Researcher: The target is ribosome-recycling factor from Actinomycetes: MASIEKALRDSDLGVNPGNDGVVIRVTLPSLTEERRKEYIKVAHHKAEDARVSIRNIRRNAKEALDKLSKAGGVGEDEISRAEKELDKVTTDHIDKVDESLKHKEVELLEV

The starting nanobody, numbered sequentially along its chain, is: QVQLQESGGGLVQPGGSLRLSCAASGFTSSIDAVGWFRQAPGKEREFVAASSWSGDYTNYADSVKGRFTISTDNAKNTVYLQMNSLNSGDTAVYYCAALSYSRDSSGRGTVDIYWGQGTQVTVSS

Folding the sequences together gives this model.
């Protein structure tokens, strides 16, 4: 099986638009249940890393907004609107991460 | 303990319809995705349909697209397969499957795939 995986990596012919060629792709017969579980586990780990990163960005942005509020150069209504927009963008990005994970889970059940 | 129980199989004439159900019980963590597979005598088990648990994303084998519909009822912890326009090639034991991801108390992730015992579908004139 390891030699088959190597052959698959080596068999991509890499067709450029200016070259009339054939892309040959060899599909593995099937994934074992153990391999399928491993891919799902990796996908969940990557999704959590993305969520943590998004939350860290939110935290840093909220700290910046708090500093602006304390400095007095920006009104409280403006800060409040910015915080609401930040929460919305954060939620939207987390929802996209969750959607991608759902798609990956369905794809890996198919295989 | 976790159990998946299929029902709704039986004998049906060509062109007929059946609705399979799969009741899930005993899950302590969330169900993430569900699917239906089938196995005809002497053949390997093959994919039929899969869905995210929310129902937002579904996928089908080419041989059943347009005829079969997977759906979920989260309140009843049940997944369905509506099978229309059945033909003899659909004769098989149908299995439901559920994928669940959880983390233990140390934060280590685990993935489990559960299988039902199967329900027979026979398409015969």
């Amino acid at each position: 099986m390891a030699s088959i995986e190597k052959a698959l990596r080596d068999s991509d012919l890499g067709v450029n638009p200016g070259n009339d060629g054939v892309v040959i792709r060899v599909t593995l017969p099937s994934l074992t249940e153990e391999r399928r579980k491993e891919y799902i586990k990796v996908a969940h780990h990557k999704a959590e890393d993305a969520r943590v990163s998004i939350r860290n960005i939110r935290r840093n942005a909220k700290e910046a907004l708090d500093k602006l509020s304390k400095a007095g150069g920006v009104g409280e209504d403006e800060i409040s609107r910015a915080e609401k927009e930040l929460d919305k963008v954060t939620t939207d990005h987390i929802d996209k991460v969750d959607e991608s994970l759902k798609h990956k889970e369905v794809e890996l059940l198919e295989v | 303990q976790v159990q998946l129980q299929e029902s709704g199989g039986g004998l049906v004439q060509p062109g007929g319809s059946l609705r399979l159900s799969c009741a899930a019980s005993g899950f302590t963590s969330s169900i993430d995705a569900v699917g239906w597979f089938r196995q005809a005598p002497g053949k390997e088990r093959e994919f039929v349909a899969a869905s995210s648990w929310s129902g937002d994303y579904t996928n089908y084998a080419d041989s059943v697209k347009g005829r079969f519909t997977i759906s979920t009822d989260n309140a009843k912890n049940t997944v369905y397969l509506q099978m229309n326009s059945l033909n003899s090639g659909d004769t098989a034991v149908y299995y439901c499957a559920a994928l669940s991801y959880s983390r233990d108390s140390s934060g280590r992730g685990t993935v489990d795939i559960y299988w039902g015992q199967g329900t027979q579908v026979t398409v015969s004139s």

Modeller: All structures and effects on binding here are computed estimates, and none has been tested experimentally.

Researcher: What does Tyr101 to Ala do in the binder's CDR3 loop?

Modeller: It is predicted to destabilize the complex. An aromatic side chain shrinks to a methyl group, but neither this variant nor the starting design has a reliable placement on the target, so contacts cannot explain the result.

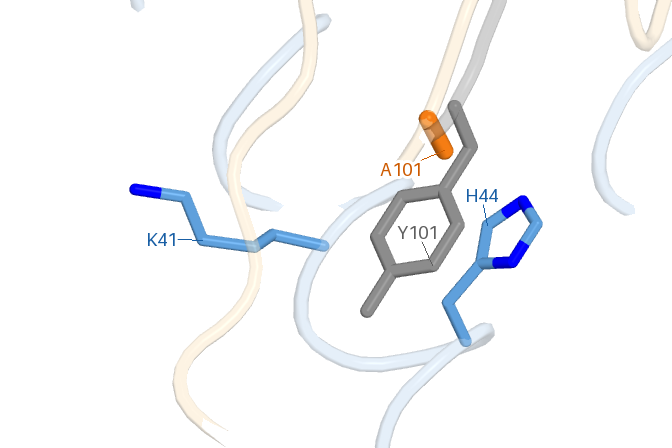
Binder Tyr101 to Ala, with the old side chain gray, the new one orange, and target Lys41 and His44 blue. Only one of the repeated predictions is pictured each time, with dashes for its possible hydrogen bonds; the text goes by what most predictions agree on, which may be fewer bonds.

Researcher: What about Ala33 to Tyr in CDR1, together with Ala50 to Ser in CDR2?

Modeller: The pair is inferior to the start by the score. It adds a large ring and a small polar group, but the binder's position remains uncertain, and their effects cannot be separated.

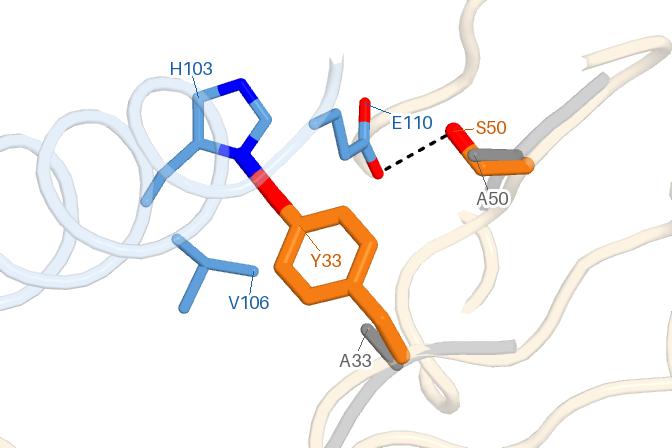
Binder Ala33 to Tyr and Ala50 to Ser, with target His103, Val106 and Glu110.

Researcher: And Leu99 to Arg with Tyr101 to Gln, both in CDR3?

Modeller: These are also predicted to destabilize the complex. Two largely hydrophobic side chains become charged or polar, again without a dependable structure to interpret. The starting design remains the current lead.

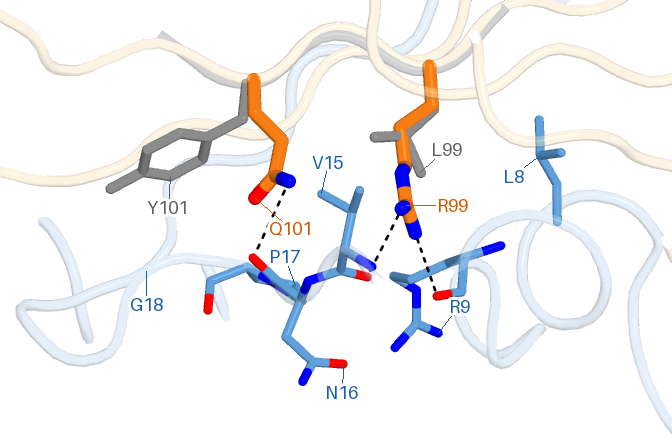
Binder Leu99 to Arg and Tyr101 to Gln, with target Leu8, Arg9 and Asn16.

Researcher: How does Val111 to Trp in CDR3 fare?

Modeller: By the score, it is inferior to the start. The indole offers much more surface than valine, yet the binder still has no well-defined site, so the cause is unclear.

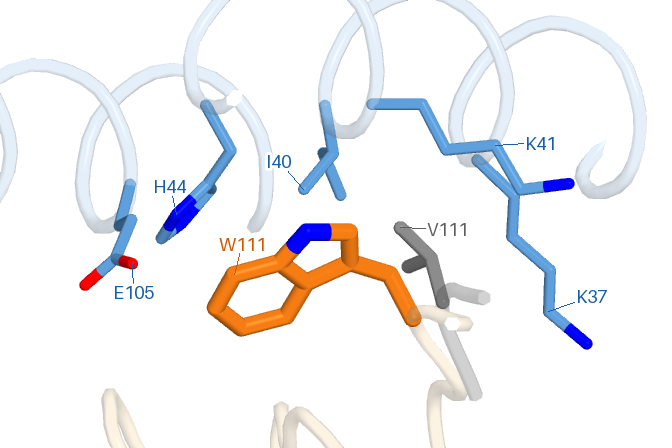
Binder Val111 to Trp, with target Lys37, Ile40 and Lys41.

Researcher: What happens with Ala33 to Ile in CDR1?

Modeller: The modelled interface improves, and this becomes the current lead. The binder now has a credible position on the target's helices, with its Ile33 against target Glu105, Val106 and Leu109. A branched hydrocarbon plausibly helps it settle onto that valine and leucine.

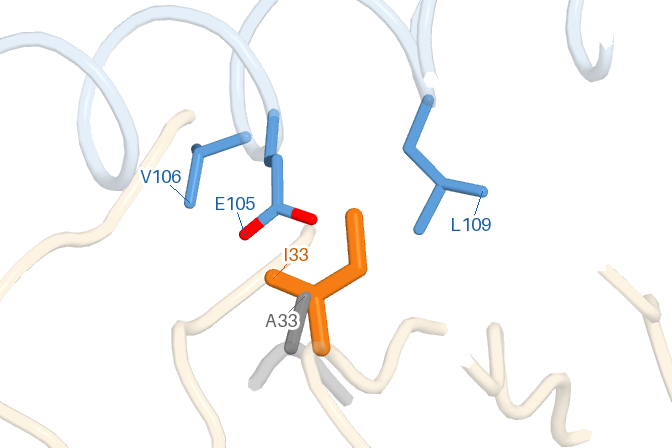
Binder Ala33 to Ile, with target Glu105, Val106 and Leu109.

Researcher: From there, what about Asp32 to Trp with Ile33 to Val in CDR1?

Modeller: The modelled interface deteriorates sharply. In the current lead, binder Asp32 hydrogen-bonds to target His44, although it lies against the similarly charged target Glu105. The variant removes that carboxylate, adds bulk and shortens its hydrophobic neighbour, and the placement becomes unreliable. Either substitution could be responsible.

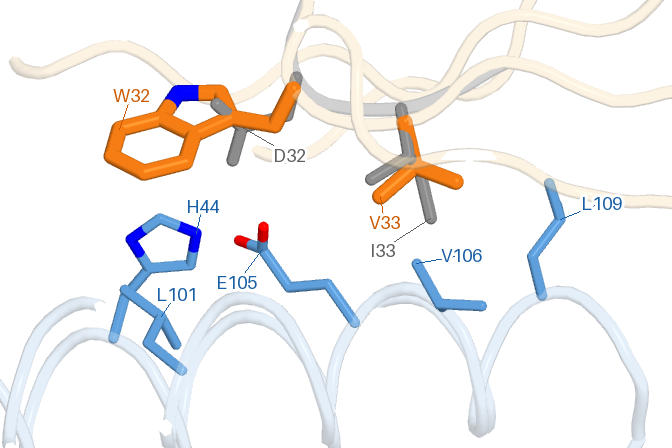
Binder Asp32 to Trp and Ile33 to Val, with target His44, Glu105 and Val106.

Researcher: And Ser51 to Val in CDR2 with Tyr101 to Phe in CDR3?

Modeller: That variant is far inferior by the score. Beforehand, binder Ser51 only grazes target Val106, while binder Tyr101 rests against target His44. Both positions lose a hydroxyl, and the binder no longer has a clear position, which leaves the individual effects unknown.

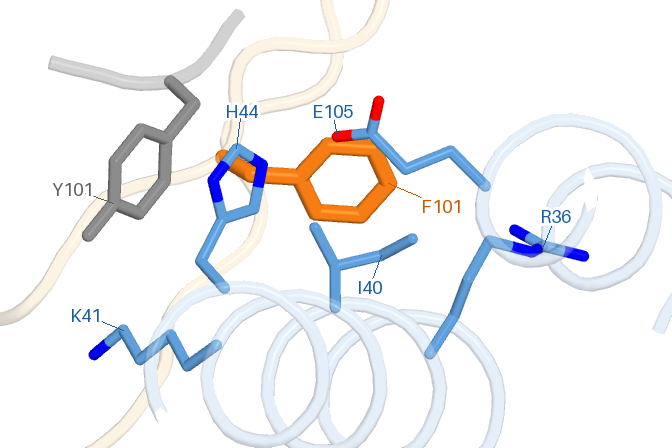
Binder Tyr101 to Phe, overlaid on the earlier pose, with target Ile40, Lys41 and His44.

Researcher: What does Ala50 to Tyr do in CDR2?

Modeller: It is predicted to destabilize the complex greatly. Binder Ala50 sits against target Leu109, whereas tyrosine yields no trustworthy arrangement. The likely reason is that a space suited to a methyl group cannot hold a ring.

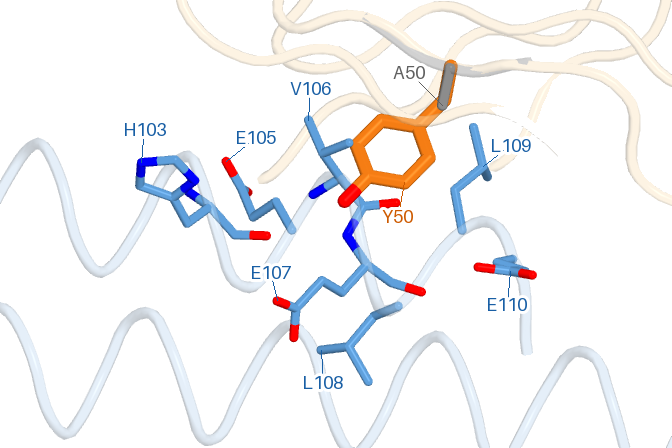
Binder Ala50 to Tyr, overlaid on the earlier pose, with target Val106, Leu109 and Glu110.

Researcher: How about Thr58 to Val with Asn59 to Tyr, also in CDR2?

Modeller: The modelled interface deteriorates severely. Binder Thr58 only brushes target Val106, but binder Asn59 lies against it and hydrogen-bonds to target Glu110. Disturbing that bond may be why the variant loses its defined placement, though neither substitution is isolated.

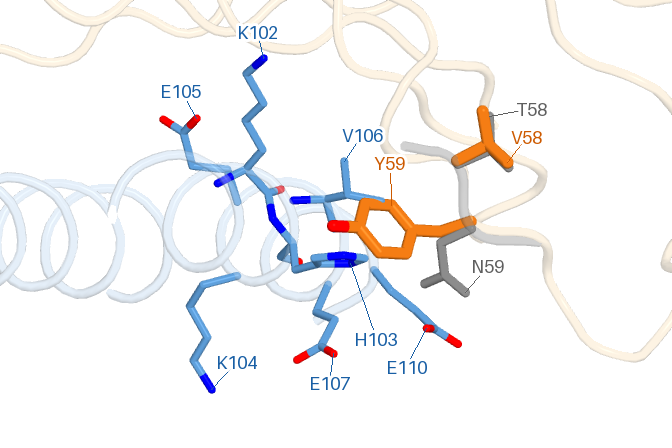
Binder Thr58 to Val and Asn59 to Tyr, overlaid on the earlier pose, with target Val106 and Glu110.

Researcher: And Ile113 to His in CDR3?

Modeller: By the score, it is far inferior. Binder Ile113 nestles against target Glu33, Arg36 and Lys37, and with histidine the binder's position becomes uncertain. Those charged residues have hydrocarbon stems, which may suit an aliphatic partner better than a polar ring.

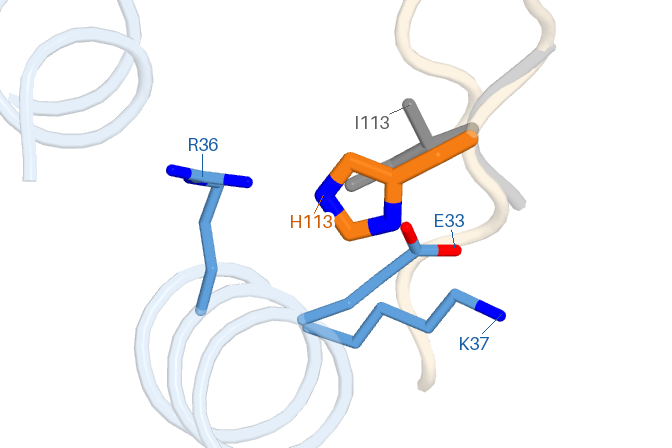
Binder Ile113 to His, overlaid on the earlier pose, with target Glu33, Arg36 and Lys37.

Researcher: What about Asn59 to Arg in CDR2?

Modeller: This is predicted to stabilize the complex, and it joins Ile33 in the current lead. Arginine keeps the contact with target Val106, reaches target His103, and replaces the hydrogen bond to target Glu110 with a salt bridge. Its length and positive charge probably both help. The fit also shifts: binder Ile33, Phe47 and Ala50 leave target Leu109, the first gaining target Lys102 and the other two target Val106.

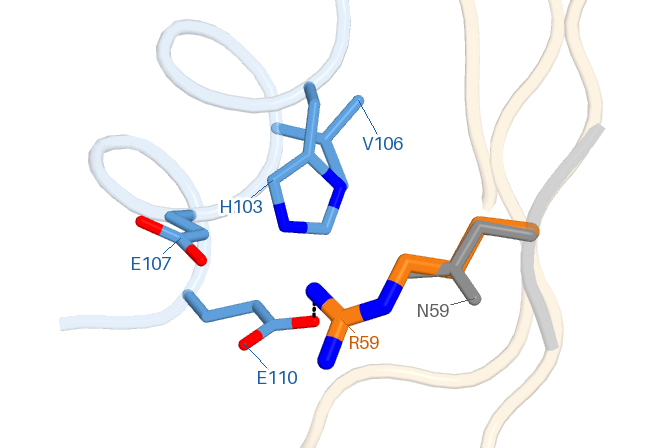
Binder Asn59 to Arg, with target His103, Val106 and Glu110.

Researcher: How does Tyr101 to Arg in CDR3 compare with that?

Modeller: The modelled interface deteriorates greatly. The ring that lay against target His44 is gone, and the binder cannot be placed reliably. A flexible, charged side chain seems a poor replacement for tyrosine's flat surface.

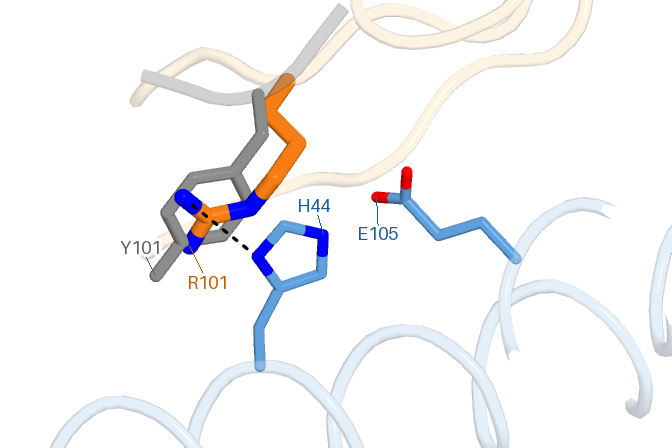
Binder Tyr101 to Arg, with target His44 and Glu105.

Researcher: And Thr110 to His in the same loop?

Modeller: The score is essentially unchanged, so the current lead stays. Both threonine and histidine make only glancing contact with target Lys41, suggesting that this position contributes little.

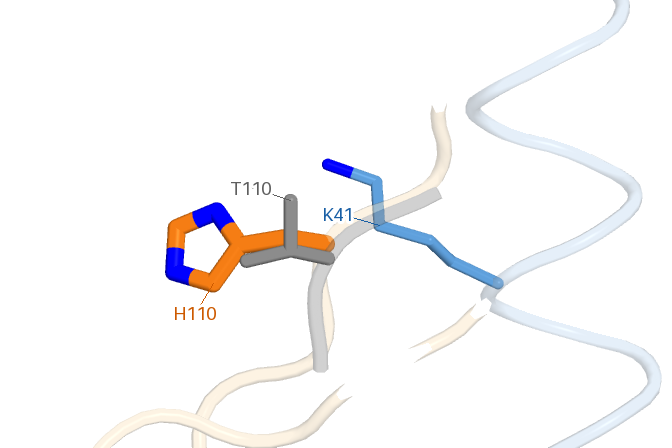
Binder Thr110 to His, with target Lys41.

Researcher: What does Tyr57 to Asp do in CDR2?

Modeller: It is predicted to destabilize the complex. Binder Tyr57 covers target Lys102, His103 and Val106 and hydrogen-bonds to that histidine. Aspartate retains the first two contacts but loses the valine and the bond. Binder Phe47 and Ala50 also leave target Val106. Gains elsewhere, including a salt bridge from binder Asp32 to target Lys102, apparently do not make up for the lost packing.

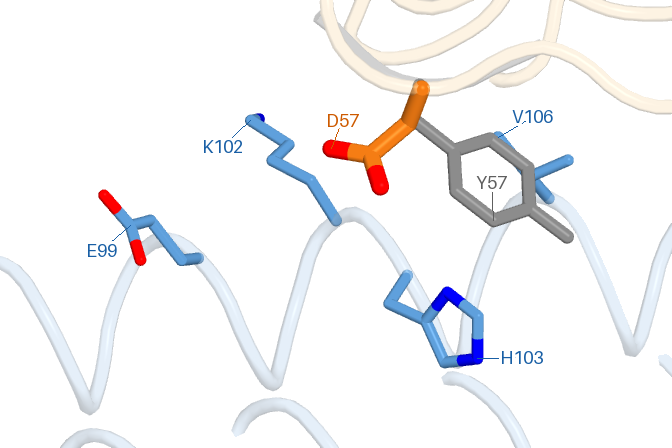
Binder Tyr57 to Asp, with target Lys102, His103 and Val106.

Researcher: What about Ile33 to Ala, restoring the original CDR1 residue?

Modeller: It is superior by the score and becomes the current lead, with Arg59 retained. Isoleucine pressed against target Lys102, Glu105 and Val106, whereas alanine only skims target Val106 and Leu109. However, binder Ala50 regains target Leu109, and binder Ser54 and Tyr57 form hydrogen bonds to target Lys102 and Glu107, respectively. Binder Asp32 loses its bond to target His44, and some framework packing goes too. Perhaps, once Arg59 holds the binder in place, a smaller residue lets CDR2 seat better.

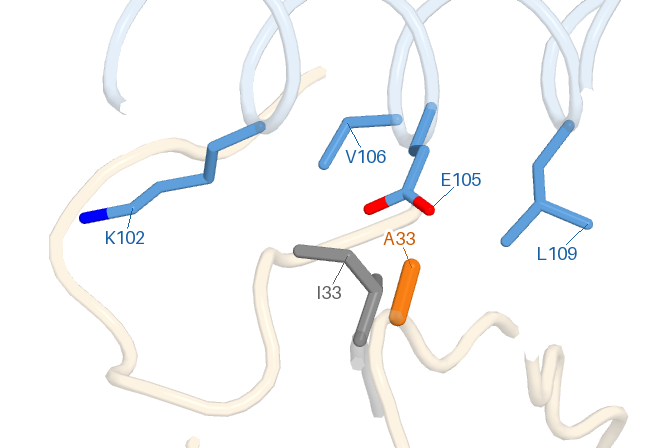
Binder Ile33 to Ala, with target Lys102, Glu105, Val106 and Leu109.

Researcher: And Leu99 to Gln with Tyr101 to Ser in CDR3?

Modeller: Together they are predicted to destabilize the complex severely. Binder Leu99 contacts target Ile40, Glu105 and Leu109, while glutamine here keeps only the isoleucine. Serine scarcely reaches target His44, where tyrosine rested. Binder Ala33 gains contact with target Val106, but the thinner CDR3 packing probably outweighs that. This pair alone cannot apportion the loss.

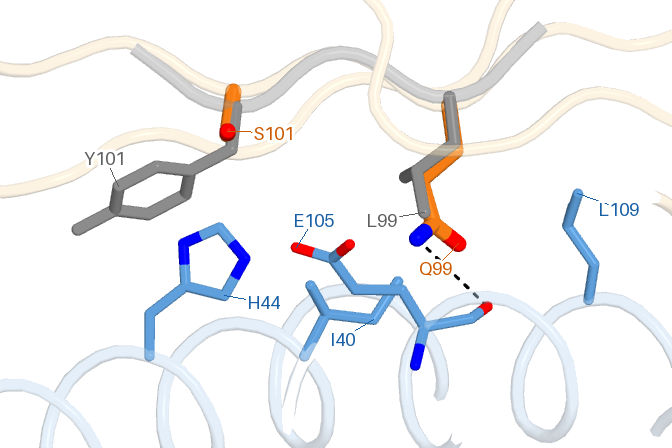
Binder Leu99 to Gln and Tyr101 to Ser, with target Ile40, His44, Glu105 and Leu109.

Researcher: How does Gly109 to Asp in CDR3 fare?

Modeller: It is about level by the score and is not carried forward. Glycine hardly meets target Lys41, whereas aspartate contacts target Lys41 and His45, with a backbone hydrogen bond to the former and another hydrogen bond to the latter. The contacts do not explain the tie, though the cost of stripping water from a carboxylate might offset them.

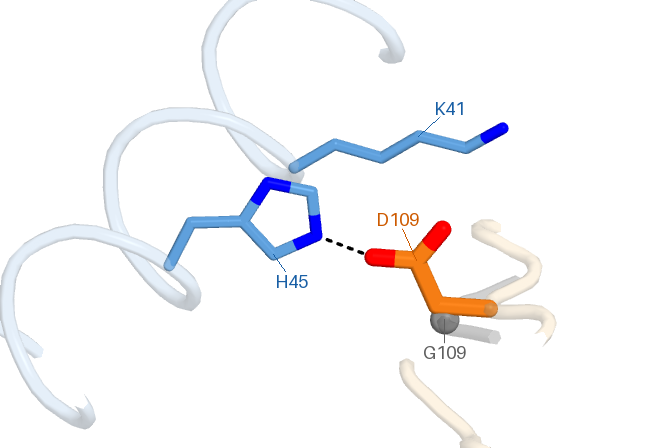
Binder Gly109 to Asp, with target Lys41 and His45.

Researcher: What about Asp32 to Arg in CDR1 with Leu99 to Gln in CDR3?

Modeller: The modelled interface improves, and both enter the current lead. Binder Asp32 held a negative charge beside target Glu105, while arginine forms a salt bridge with it. Binder Gln99 hydrogen-bonds to the same glutamate and preserves leucine's contacts with target Ile40 and Leu109. Elsewhere, binder Ala33 gains target Val106, binder Ser54 loses its bond to target Lys102, and binder Asp56 approaches the like-charged target Glu99. Better pairing with target Glu105 probably explains the gain, though neither substitution can be credited alone.

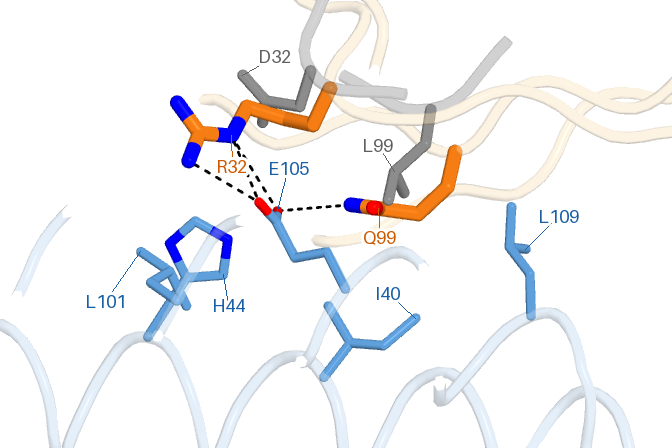
Binder Asp32 to Arg and Leu99 to Gln, with target Ile40, Glu105 and Leu109.

Researcher: Which design is best overall?

Modeller: That last variant, which differs from the start by Asp32 to Arg, Asn59 to Arg and Leu99 to Gln. It is far superior to the start by the score, and its interface is predicted with confidence.

Its sequence is: QVQLQESGGGLVQPGGSLRLSCAASGFTSSIRAVGWFRQAPGKEREFVAASSWSGDYTRYADSVKGRFTISTDNAKNTVYLQMNSLNSGDTAVYYCAAQSYSRDSSGRGTVDIYWGQGTQVTVSS

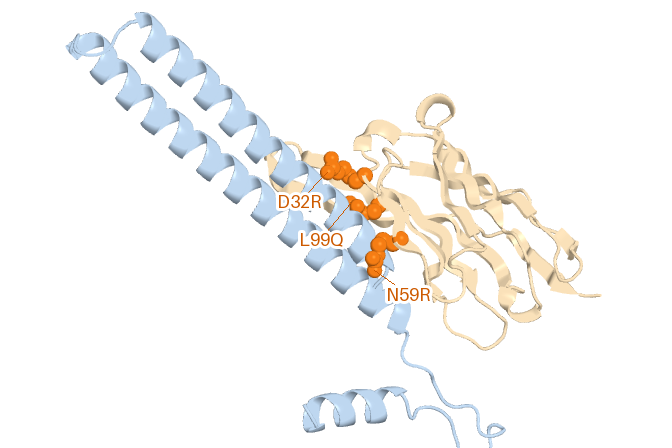
The whole final complex, with the target pale blue, the binder pale orange, and side chains that differ from the start as orange spheres.

Researcher: What does this target want from a binder?

Modeller: The predictions favor covering target Ile40, Val106 and Leu109 while giving the nearby glutamates positive or hydrogen-bonding partners. Binder Arg32 and Gln99, supported as a pair, meet target Glu105, and binder Arg59 meets target Glu110. Tyrosine suits binder position 57, where it spans target His103 and Val106 and bonds to Glu107, and binder position 101, against target His44. The binder's aliphatic Val111 and Ile113 lie along the target helix from Glu33 to Lys41. Alanine is favored at binder position 50, and also at 33 once Arg59 is present, although isoleucine helps there earlier.

On the binder, the predictions argue against a bulky ring at 50, aspartate at 57 and histidine at 113. Every variant that replaces Tyr101 also fares worse, whether alone or paired. The substitutions at binder positions 109 and 110 bring no clear predicted benefit, even where they add hydrogen bonds.